The starting design is an antibody Fv modelled against DNA-directed RNA polymerase subunit Rpo8 from Caldisphaera, or possibly one domain of it. All structures and binding effects described here come from computation, and none is an experimental result.

Target sequence: MINIEAEVKEIIQSKLQGAKIVNASNGNTQIYFDLVQDMIKISEKDKIQIVIDENKPENLDIYDFCGHGYLVKPEEESRITILSLWGIIFQFEPPLGLKENTKYYLCLRKI

Starting heavy (HC) and light (LC) variable domains: VH: EVQLVQSGAEVKKPGESLKISCKGSGYSLTFNAIGWVRQMPGKGLEWMGFIYFLDLETNYAPSFQGQVTISADKSISTAYLQWSSLKASDTAMYYCARMPSKDTELFFLSWGQGTLVTVSS VL: DIQMTQSPSSLSASVGDRVTITCRASQSINDYLAWYQQKPGKAPKLLIYAADYLKSGVPSRFSGSGSGTDFTLTISSLQPEDFATYYCQQYDSLPLTFGQGTKVEIK

In silico complex, binder last:
């Protein structure tokens, strides 16, 4: 299980209607993701938690969003982690050490 | 909290080479682009090009293609603007600016302080 | 290339006045327009993007409107610190292009 707590640094309105681009970090990990309509209510300076696991999290009702998906590319090629959850893309630097051909849950909440 | 710090002012002669820098501090620029903007004395702003830090892909404005080289060193969060042979008409202020993405959000979130380049005989 | 034309080239106004600056694109750019403020000897500063989205930390007296080809920057109550040159910039397509600027002077 990977557990990342980070601060929202920027939220930018995307050309896609109802979508935004979020940058977050905690000094060790940089996180970049698309925020689609009603996924989570956050502002700059808010703290967020991202949990990533092969197993479904025990307490799903505490999360604002959970998705289930795969790496887009091998981490060795991209030099980052790119996780796709039904087309919703999360990117992490440095790589998180996720395996190819393994399905991961990603759950996100405001804390 | 991301700050862009540019290298200091330069005084050069025509025909000399020059490489100026733009260093980001704070969090990583990996998912951002850095654009370069020229402002000639007393004139407006001109976009020159940008570089995307993830893959180092560059895009140039047509009038600057072949006139300058944009590059970056990801390990030190630094972008560069380079001339192989300066002309007097290159005298200008040069800004770097951070862009949210390379494809869609092509506007300038935060700006470096500028580097004045003076090229005279 | 998309040409951006600002008007007026310059204006003078008093503290407290409502100021309006316009920007016209040579073809539709939808709402992909940004506004910048530049004070003498300083780098530009982003005020507004996507035509009407105020960047965080920018005073609420600044607002933007428009779509297609015609865009407006409004300062609802001019303050002494607002004297500057203002630029619009389209980001609908490459090459990215700026308006020629509008200088705002405080009486």
């Amino acid at each position: 299980m990977i557990n990342i707590e980070a601060e929202v640094k920027e939220i930018i309105q995307s050309k896609l209607q109802g979508a935004k681009i979020v940058n977050a970090s905690n000094g060790n990990t940089q996180i970049y993701f698309d925020l689609v309509q009603d996924m989570i209510k956050i502002s700059e300076k808010d703290k967020i938690q991202i949990v990533i696991d092969e197993n479904k999290p025990e307490n799903l009702d505490i999360y604002d969003f959970c998705g289930h998906g795969y790496l887009v590319k091998p981490e060795e090629e991209s030099r980052i982690t790119i996780l796709s959850l039904w087309g919703i893309i999360f990117q992490f630097e440095p790589p998180l050490g996720l395996k190819e051909n393994t399905k991961y849950y990603l759950c996100l909440r405001k804390i | 909290e991301v700050q862009l710090v540019q290298s200091g002012a330069e005084v050069k002669k025509p025909g000399e080479s020059l490489k100026i820098s733009c260093k980001g501090s704070g969090y990583s620029l990996t998912f951002n682009a850095i654009g370069w903007v020229r402002q000639m004395p007393g004139k407006g702003l001109e976009w020159m090009g940008f570089i995307y830090f993830l893959d180092l892909e560059t895009n140039y404005a047509p009038s600057f293609q072949g006139q300058v080289t944009i590059s970056a060193d990801k390990s030190i969060s630094t972008a560069y603007l380079q001339w192989s042979s300066l002309k007097a008409s290159d005298t200008a202020m040069y800004y770097c600016a951070r862009m949210p993405s390379k494809d869609t959000e092509l506007f300038f979130l935060s700006w470096g302080q500028g580097t004045l380049v003076t090229v005279s005989s | 290339d998309i040409q951006m034309t600002q008007s007026p080239s310059s204006l003078s106004a008093s503290v407290g006045d409502r100021v309006t600056i316009t920007c016209r694109a040579s073809q539709s750019i939808n709402d992909y327009l940004a506004w910048y403020q530049q004070k003498p000897g300083k780098a530009p500063k982003l005020l507004i993007y996507a035509a009407d989205y105020l960047k965080s930390g920018v005073p609420s007296r600044f607002s933007g409107s428009g779509s297609g080809t015609d865009f407006t920057l409004t300062i609802s109550s001019l303050q002494p610190e607002d004297f500057a040159t203002y630029y619009c910039q389209q980001y609908d397509s490459l090459p990215l292009t700026f308006g020629q600027g509008t200088k705002v002077e405080i009486k």

Numbering runs sequentially along each chain, without an antibody scheme. Binder residues carry HC or LC, and unprefixed residues belong to the target.

The Fv sits across two patches. CDR-H1 covers one, with HC Phe31 amid Gln30, Tyr32, Ile80 and Gln91 to Glu93. CDR-H3 and the LC follow the other, a strand from Glu10 to Ser14 that leads into a loop at Lys15. Each mutant is compared with the parent, the best design up to that point.

## Mutant 1: HC Glu105Thr

HC Glu105, in CDR-H3, lies against Ser14 and hydrogen-bonds to the Lys15 backbone. Threonine is predicted to be tolerated, and the parent stays. HC Thr105 touches Ile12 instead. Two other hydrogen bonds to Lys15 disappear, while the HC Pro100 backbone gains one to Tyr32, so the changes may roughly cancel.

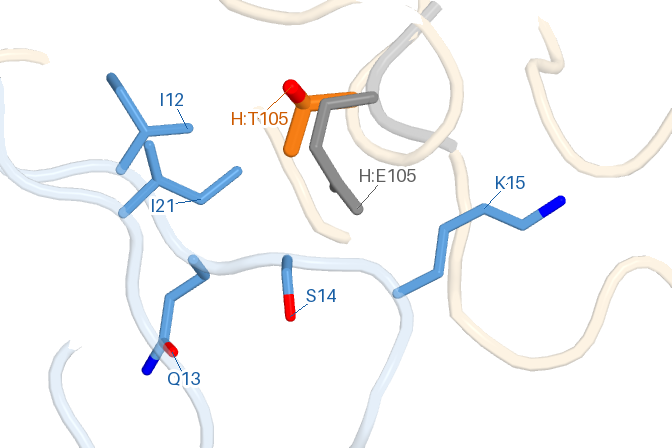
HC Glu105Thr beside target Ile12, Ser14 and Lys15, with the old side chain gray, the new one orange and target residues blue. Throughout, dashed lines are the polar contacts of just the one model drawn; the text goes by what most predictions agree on, which may be fewer bonds.

## Mutant 2: HC Phe31Tyr and LC Tyr49Lys

HC Phe31 fills the patch around Tyr32 and Ile80, while framework residue LC Tyr49 rests on Gln13 and hydrogen-bonds to its backbone. The mutant is predicted to bind far worse and is dropped. The model cannot place it reliably. A hydroxyl may crowd the first site, or a flexible cation may poorly replace the ring at the second, but the two effects cannot be separated.

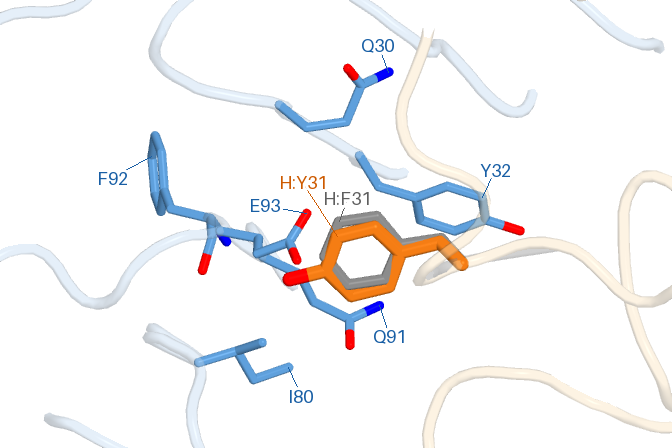
HC Phe31Tyr laid onto the parent's pose, among target Gln30, Tyr32, Ile80 and Gln91 to Glu93.

## Mutant 3: HC Phe107Pro and HC Leu109His

Both CDR-H3 residues meet Ile12, HC Leu109 directly and HC Phe107 only marginally. This pair ranks far lower, leaving the parent in place. No dependable pose emerges. Proline could distort the loop, and the more polar histidine could be a poor neighbor for isoleucine.

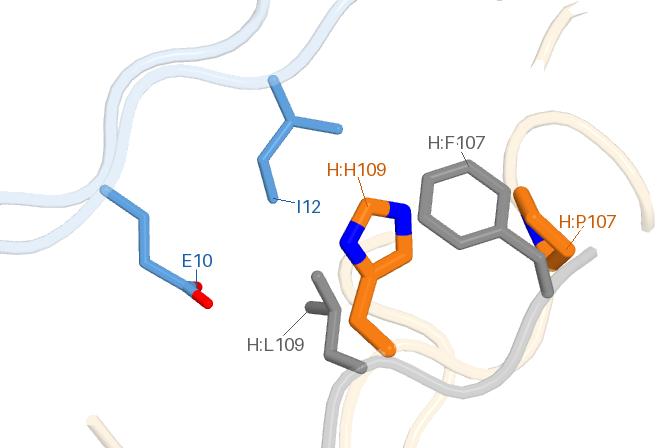
HC Phe107Pro and HC Leu109His near target Glu10 and Ile12.

## Mutant 4: LC Tyr53Leu

In CDR-L2, LC Tyr53 leans on Gln13. Leucine is predicted to boost binding, and this mutant becomes the parent. The Gln13 contact persists, while the HC Thr104 backbone loses its hydrogen bond to Lys15. The smaller side chain may fit more comfortably, though the contacts do not explain the gain.

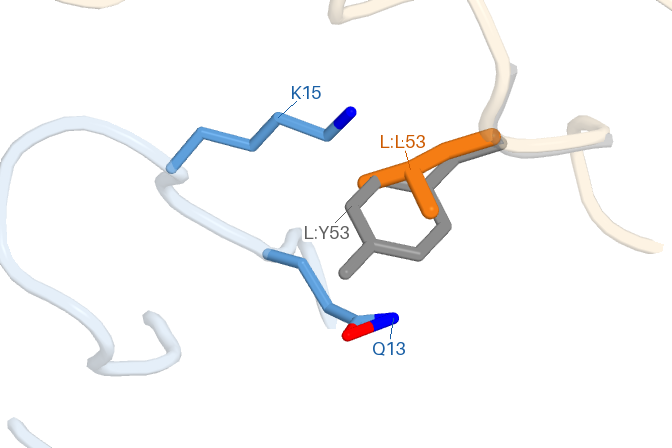
LC Tyr53Leu beside target Gln13 and Lys15.

## Mutant 5: HC Arg98Gly

HC Arg98, at the base of CDR-H3, forms a salt bridge with Glu10. Glycine is predicted to be severely damaging and is not kept. The complex has no trustworthy pose. Losing the charge pair is a likely cause, and glycine may also loosen the loop.

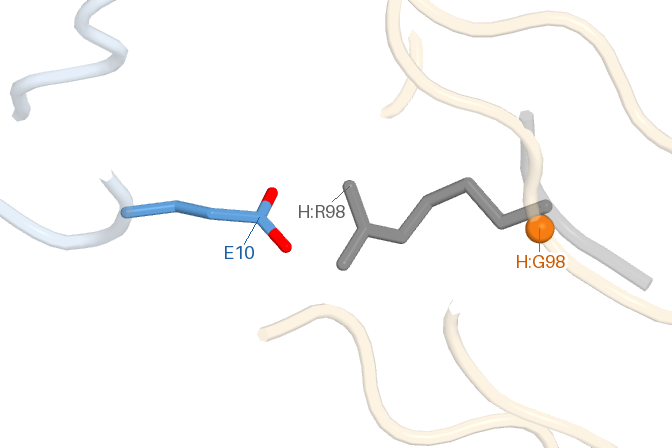
HC Arg98Gly opposite target Glu10.

## Mutant 6: LC Asp31Phe

LC Asp31, in CDR-L1, touches Lys15 and pairs with its charge. Predicted binding is essentially unchanged with phenylalanine, so the parent remains. The ring lies against Lys15 and Leu16, and this nonpolar contact perhaps repays the lost salt bridge.

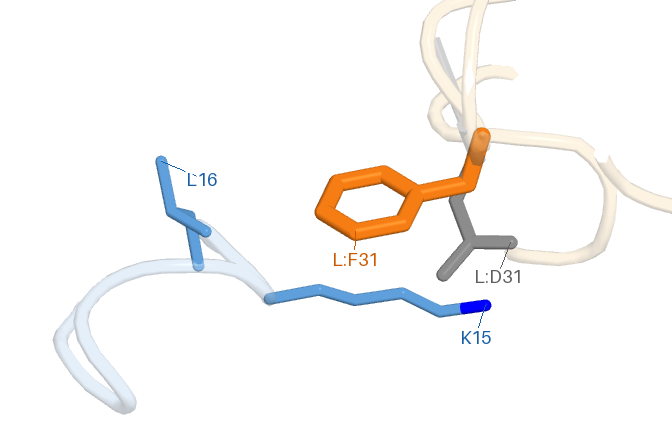
LC Asp31Phe with target Lys15 and Leu16.

## Mutant 7: HC Ser101Arg and LC Tyr32Phe

HC Ser101 in CDR-H3 only grazes target Tyr32, and LC Tyr32 in CDR-L1 has no consistent contact in this parent. The mutant ranks about level and is set aside. HC Arg101 reaches Ile21 and forms a salt bridge with Asp34, and LC Phe32 meets Lys15. These extra contacts bring no net benefit, possibly because immobilizing and desolvating an arginine has a cost.

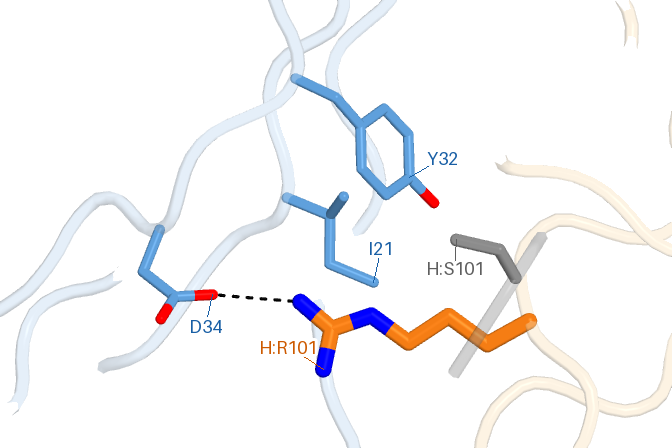
HC Ser101Arg near target Ile21, Tyr32 and Asp34.

## Mutant 8: HC Tyr27Gln and LC Asp31Glu

HC Tyr27 in CDR-H1 now just brushes Gln30, while LC Asp31 holds its salt bridge to Lys15. Together the substitutions are predicted to be advantageous, and both carry forward. HC Gln27 touches Lys9, and LC Glu31 keeps the salt bridge. The longer acid may reach the lysine more easily, but this mutant cannot credit either change alone.

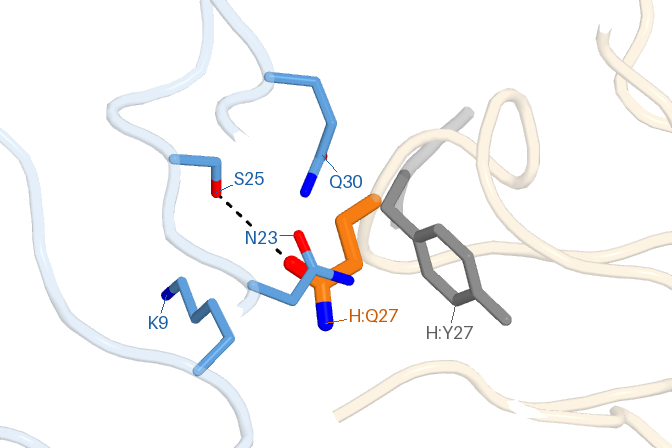
HC Tyr27Gln among target Lys9, Asn23, Ser25 and Gln30.

## Mutant 9: LC Leu53Tyr

LC Leu53 contacts both Gln13 and Lys15 in the current parent. Restoring tyrosine is predicted to diminish binding, so leucine stays. The ring touches only Gln13, and the returning hydrogen bond from the HC Thr104 backbone to Lys15 does not rescue it. This supports the idea that a compact aliphatic side chain fits better here.

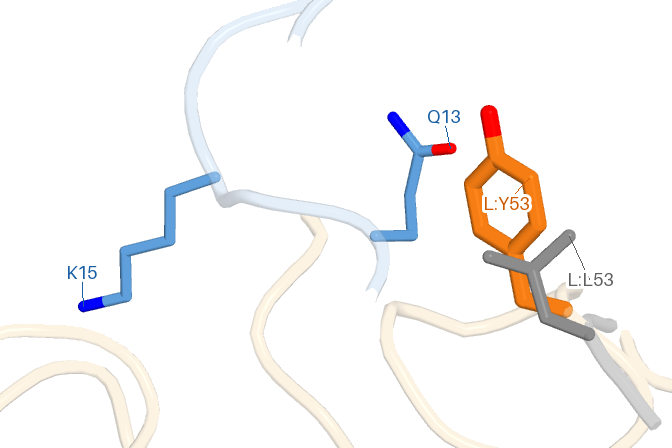
LC Leu53Tyr next to target Gln13 and Lys15.

## Mutant 10: LC Tyr49Phe

LC Tyr49 lies over Ile12 and Gln13 and hydrogen-bonds to the Gln13 backbone. The phenylalanine mutant is predicted to bind worse and is discarded. It still touches Gln13 but loses the hydrogen bond and the Ile12 contact. Since only a hydroxyl is removed, that group probably fastens the ring to the strand.

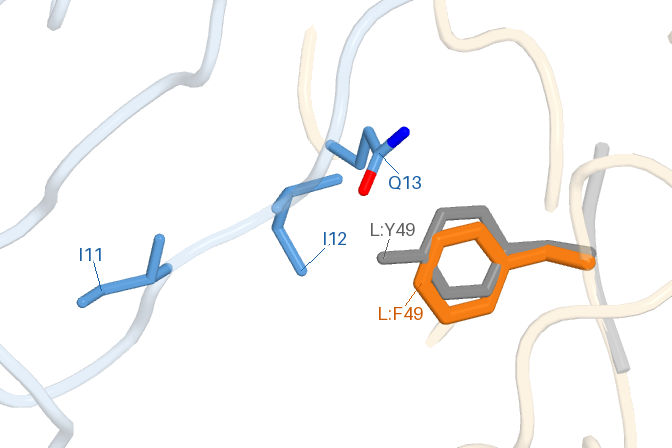
LC Tyr49Phe along target Ile11, Ile12 and Gln13.

## Mutant 11: HC Glu105Phe

Here HC Glu105 touches Ser14 and hydrogen-bonds to it. With phenylalanine the design ranks lower, and the parent is retained. The ring spreads over Ile12, Gln13, Ser14 and Ile21, but HC Phe107 loses Ile12 and LC Tyr49 no longer rests on Gln13. Since threonine was tolerated, bulk that displaces neighbors seems a likelier problem than the lost charge.

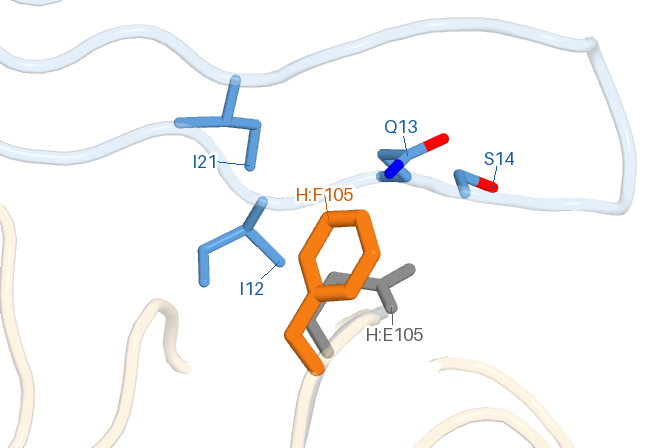
HC Glu105Phe among target Ile12, Gln13, Ser14 and Ile21.

## Mutant 12: HC Lys102Glu

HC Lys102, in CDR-H3, makes no lasting contact with the target. The charge reversal is predicted to bind better and gives a new parent. HC Glu102 hydrogen-bonds to Gln17 and Tyr32 and touches Ile21. Elsewhere, HC Thr104 gains a hydrogen bond to Gln17 and LC Lys55 pairs with Glu10, while HC Pro100 loses its contacts. The new polar network apparently outweighs any repulsion from nearby Asp34.

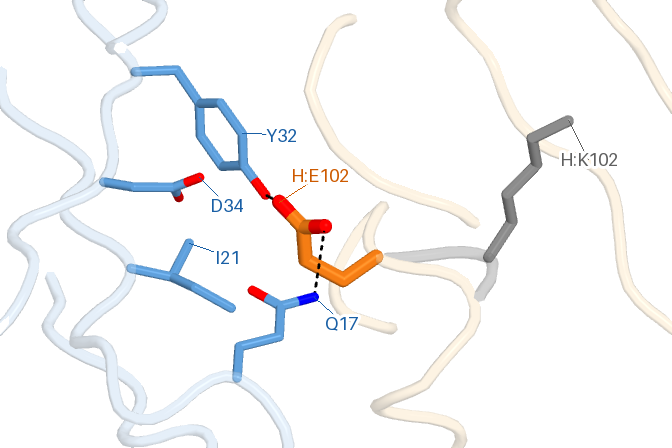
HC Lys102Glu, with the old binder laid onto the new pose, near target Gln17, Ile21, Tyr32 and Asp34.

## Mutant 13: LC Tyr49Phe

In the new parent, LC Tyr49 still covers Ile12 and Gln13 and bonds to the Gln13 backbone. This time phenylalanine is predicted to bind far worse, and tyrosine stays. The ring scarcely reaches either residue. The salt bridges from LC Glu31 and LC Lys55 vanish too, as does the bond from HC Thr104 to Gln17, suggesting that the hydroxyl positions much of the interface.

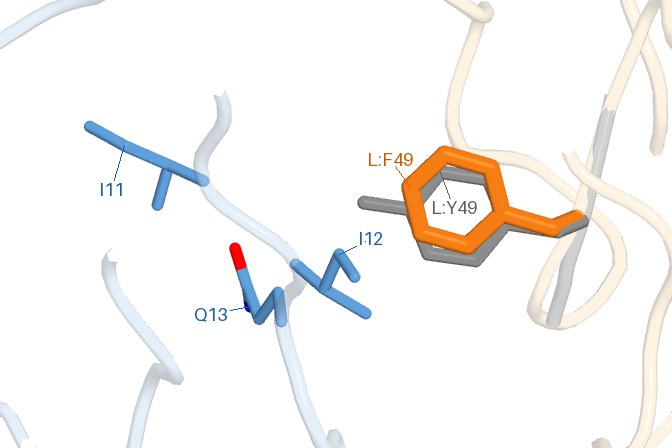
LC Tyr49Phe beside target Ile11, Ile12 and Gln13.

## Mutant 14: LC Ala50Pro

LC Ala50, in CDR-L2, touches Lys15 and hydrogen-bonds to it through its own backbone. Proline is predicted to be damaging and is not adopted. It contacts Gln13 instead, LC Glu31 loses its salt bridge, and HC Thr104 trades Leu16 and Gln17 for Lys15. The rigid ring probably disturbs the backbone geometry that receives the lysine.

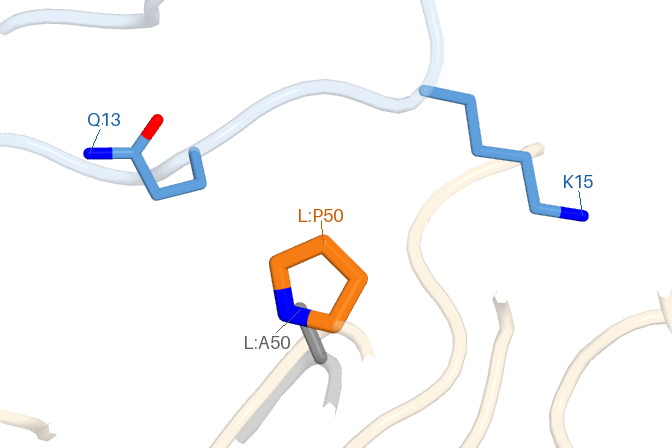
LC Ala50Pro with target Gln13 and Lys15.

## Mutant 15: LC Leu53Tyr and LC Lys55Trp

LC Leu53 sits against Gln13 and Lys15, and LC Lys55, also in CDR-L2, pairs with Glu10. The combination is predicted to be neutral, so the parent stands. LC Tyr53 keeps both contacts, while LC Trp55 exchanges the salt bridge for packing against Glu10 and Ile12. Tryptophan may offset a cost from tyrosine, but it is not tested alone.

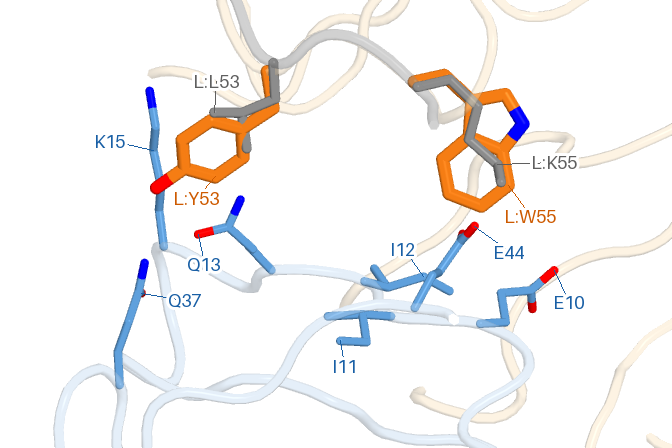
LC Leu53Tyr and LC Lys55Trp near target Glu10, Ile12, Gln13 and Lys15.

## Mutant 16: HC Glu105Leu and LC Leu53Tyr

HC Glu105 hydrogen-bonds to Ser14, and LC Leu53 spans Gln13 and Lys15. Replacing both is predicted to diminish binding, and neither change is kept. HC Leu105 only skims Ile12 and Ile21, LC Tyr53 covers Gln13 to Lys15, and HC Thr104 lets go of Leu16 and Gln17. Either could be responsible, as a larger hydrophobe at HC 105 and tyrosine at LC 53 each ranked lower before.

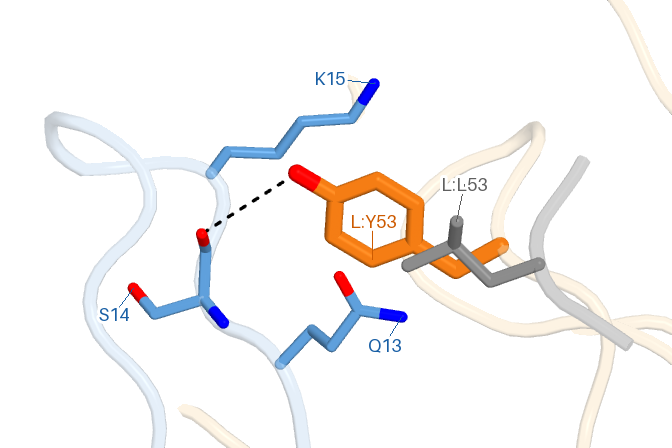
LC Leu53Tyr against target Gln13, Ser14 and Lys15.

## Mutant 17: HC Gln27Tyr

HC Gln27 hydrogen-bonds to Ser25 in this parent. The return to tyrosine is predicted to be tolerated without gain, so glutamine remains. The ring contacts Lys9, Asn23 and Gln30, while the HC Ser28 backbone loses its bond to Gln30. The position looks permissive, hinting that LC Glu31 mattered more in mutant 8, although the parent has since changed.

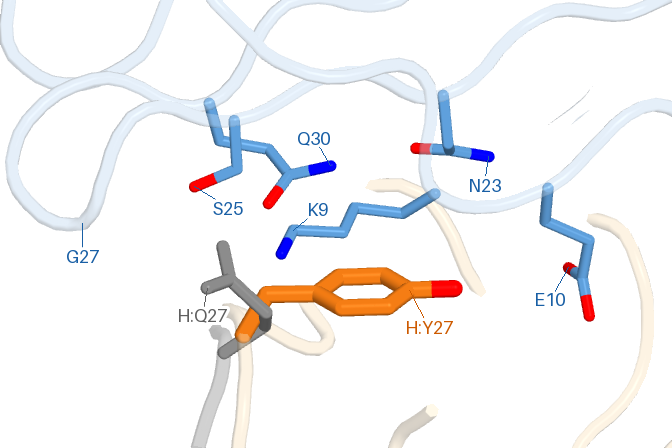
HC Gln27Tyr among target Lys9, Asn23, Ser25 and Gln30.

## Mutant 18: HC Tyr52Lys and LC Leu53Tyr

HC Tyr52, in CDR-H2, has no regular target contact, whereas LC Leu53 touches Gln13 and Lys15. The mutant ranks lower and is dropped. HC Lys52 also stays clear of the target, LC Tyr53 keeps only Gln13, and both LC Glu31 and LC Ala50 lose their polar bonds to Lys15. The tyrosine may unsettle the lysine site, though an indirect effect of HC Lys52 is possible.

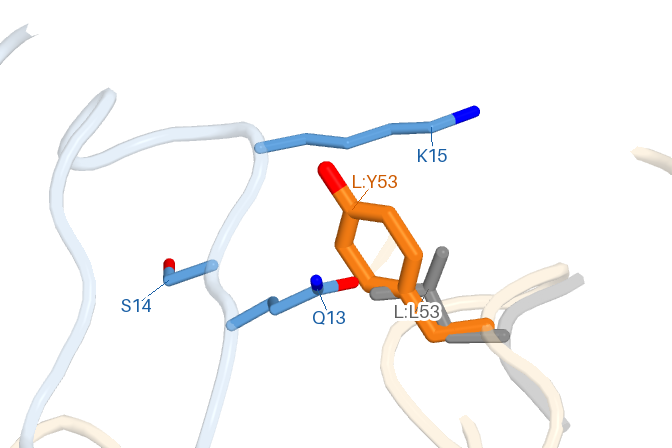
LC Leu53Tyr near target Gln13, Ser14 and Lys15.

## The best design and what the target favors

The best design is mutant 12, carrying HC Tyr27Gln, HC Lys102Glu, LC Asp31Glu and LC Tyr53Leu. It is predicted to bind far better than the start, with a confidently modelled interface.

Final sequence: VH: EVQLVQSGAEVKKPGESLKISCKGSGQSLTFNAIGWVRQMPGKGLEWMGFIYFLDLETNYAPSFQGQVTISADKSISTAYLQWSSLKASDTAMYYCARMPSEDTELFFLSWGQGTLVTVSS VL: DIQMTQSPSSLSASVGDRVTITCRASQSINEYLAWYQQKPGKAPKLLIYAADLLKSGVPSRFSGSGSGTDFTLTISSLQPEDFATYYCQQYDSLPLTFGQGTKVEIK

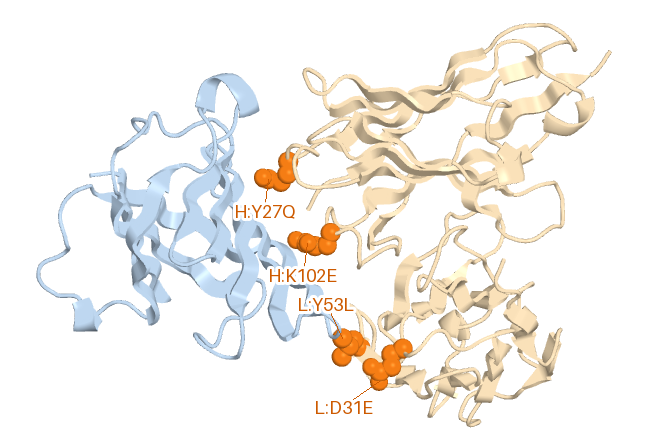
The whole final complex, with the target pale blue, the binder pale orange and side chains that differ from the start as orange spheres.

The predictions favor a firm hold on the strand from Glu10 to Ser14. The clearest needs are arginine at HC 98, paired with Glu10, and tyrosine at LC 49, with its hydroxyl on the Gln13 backbone. HC Phe107 and HC Leu109 cover Ile12, and HC Phe31 fills the patch around Tyr32 and Ile80. These hydrophobic residues seem worth keeping, though they were changed only in double mutants.

Around Lys15, the models favor the acids LC Glu31 and LC Asp52, alanine at LC 50 and leucine at LC 53, although phenylalanine is tolerated at LC 31. In CDR-H3 they prefer glutamate to lysine at HC 102, where it bonds to Gln17 and Tyr32, and accept glutamate or threonine at HC 105. HC 27 takes glutamine or tyrosine.

The predictions argue against glycine at HC 98, phenylalanine at LC 49, proline at LC 50, bulky hydrophobes at HC 105 and, in most settings, tyrosine at LC 53. Added contacts alone are a poor guide, especially when they displace those already holding the strand.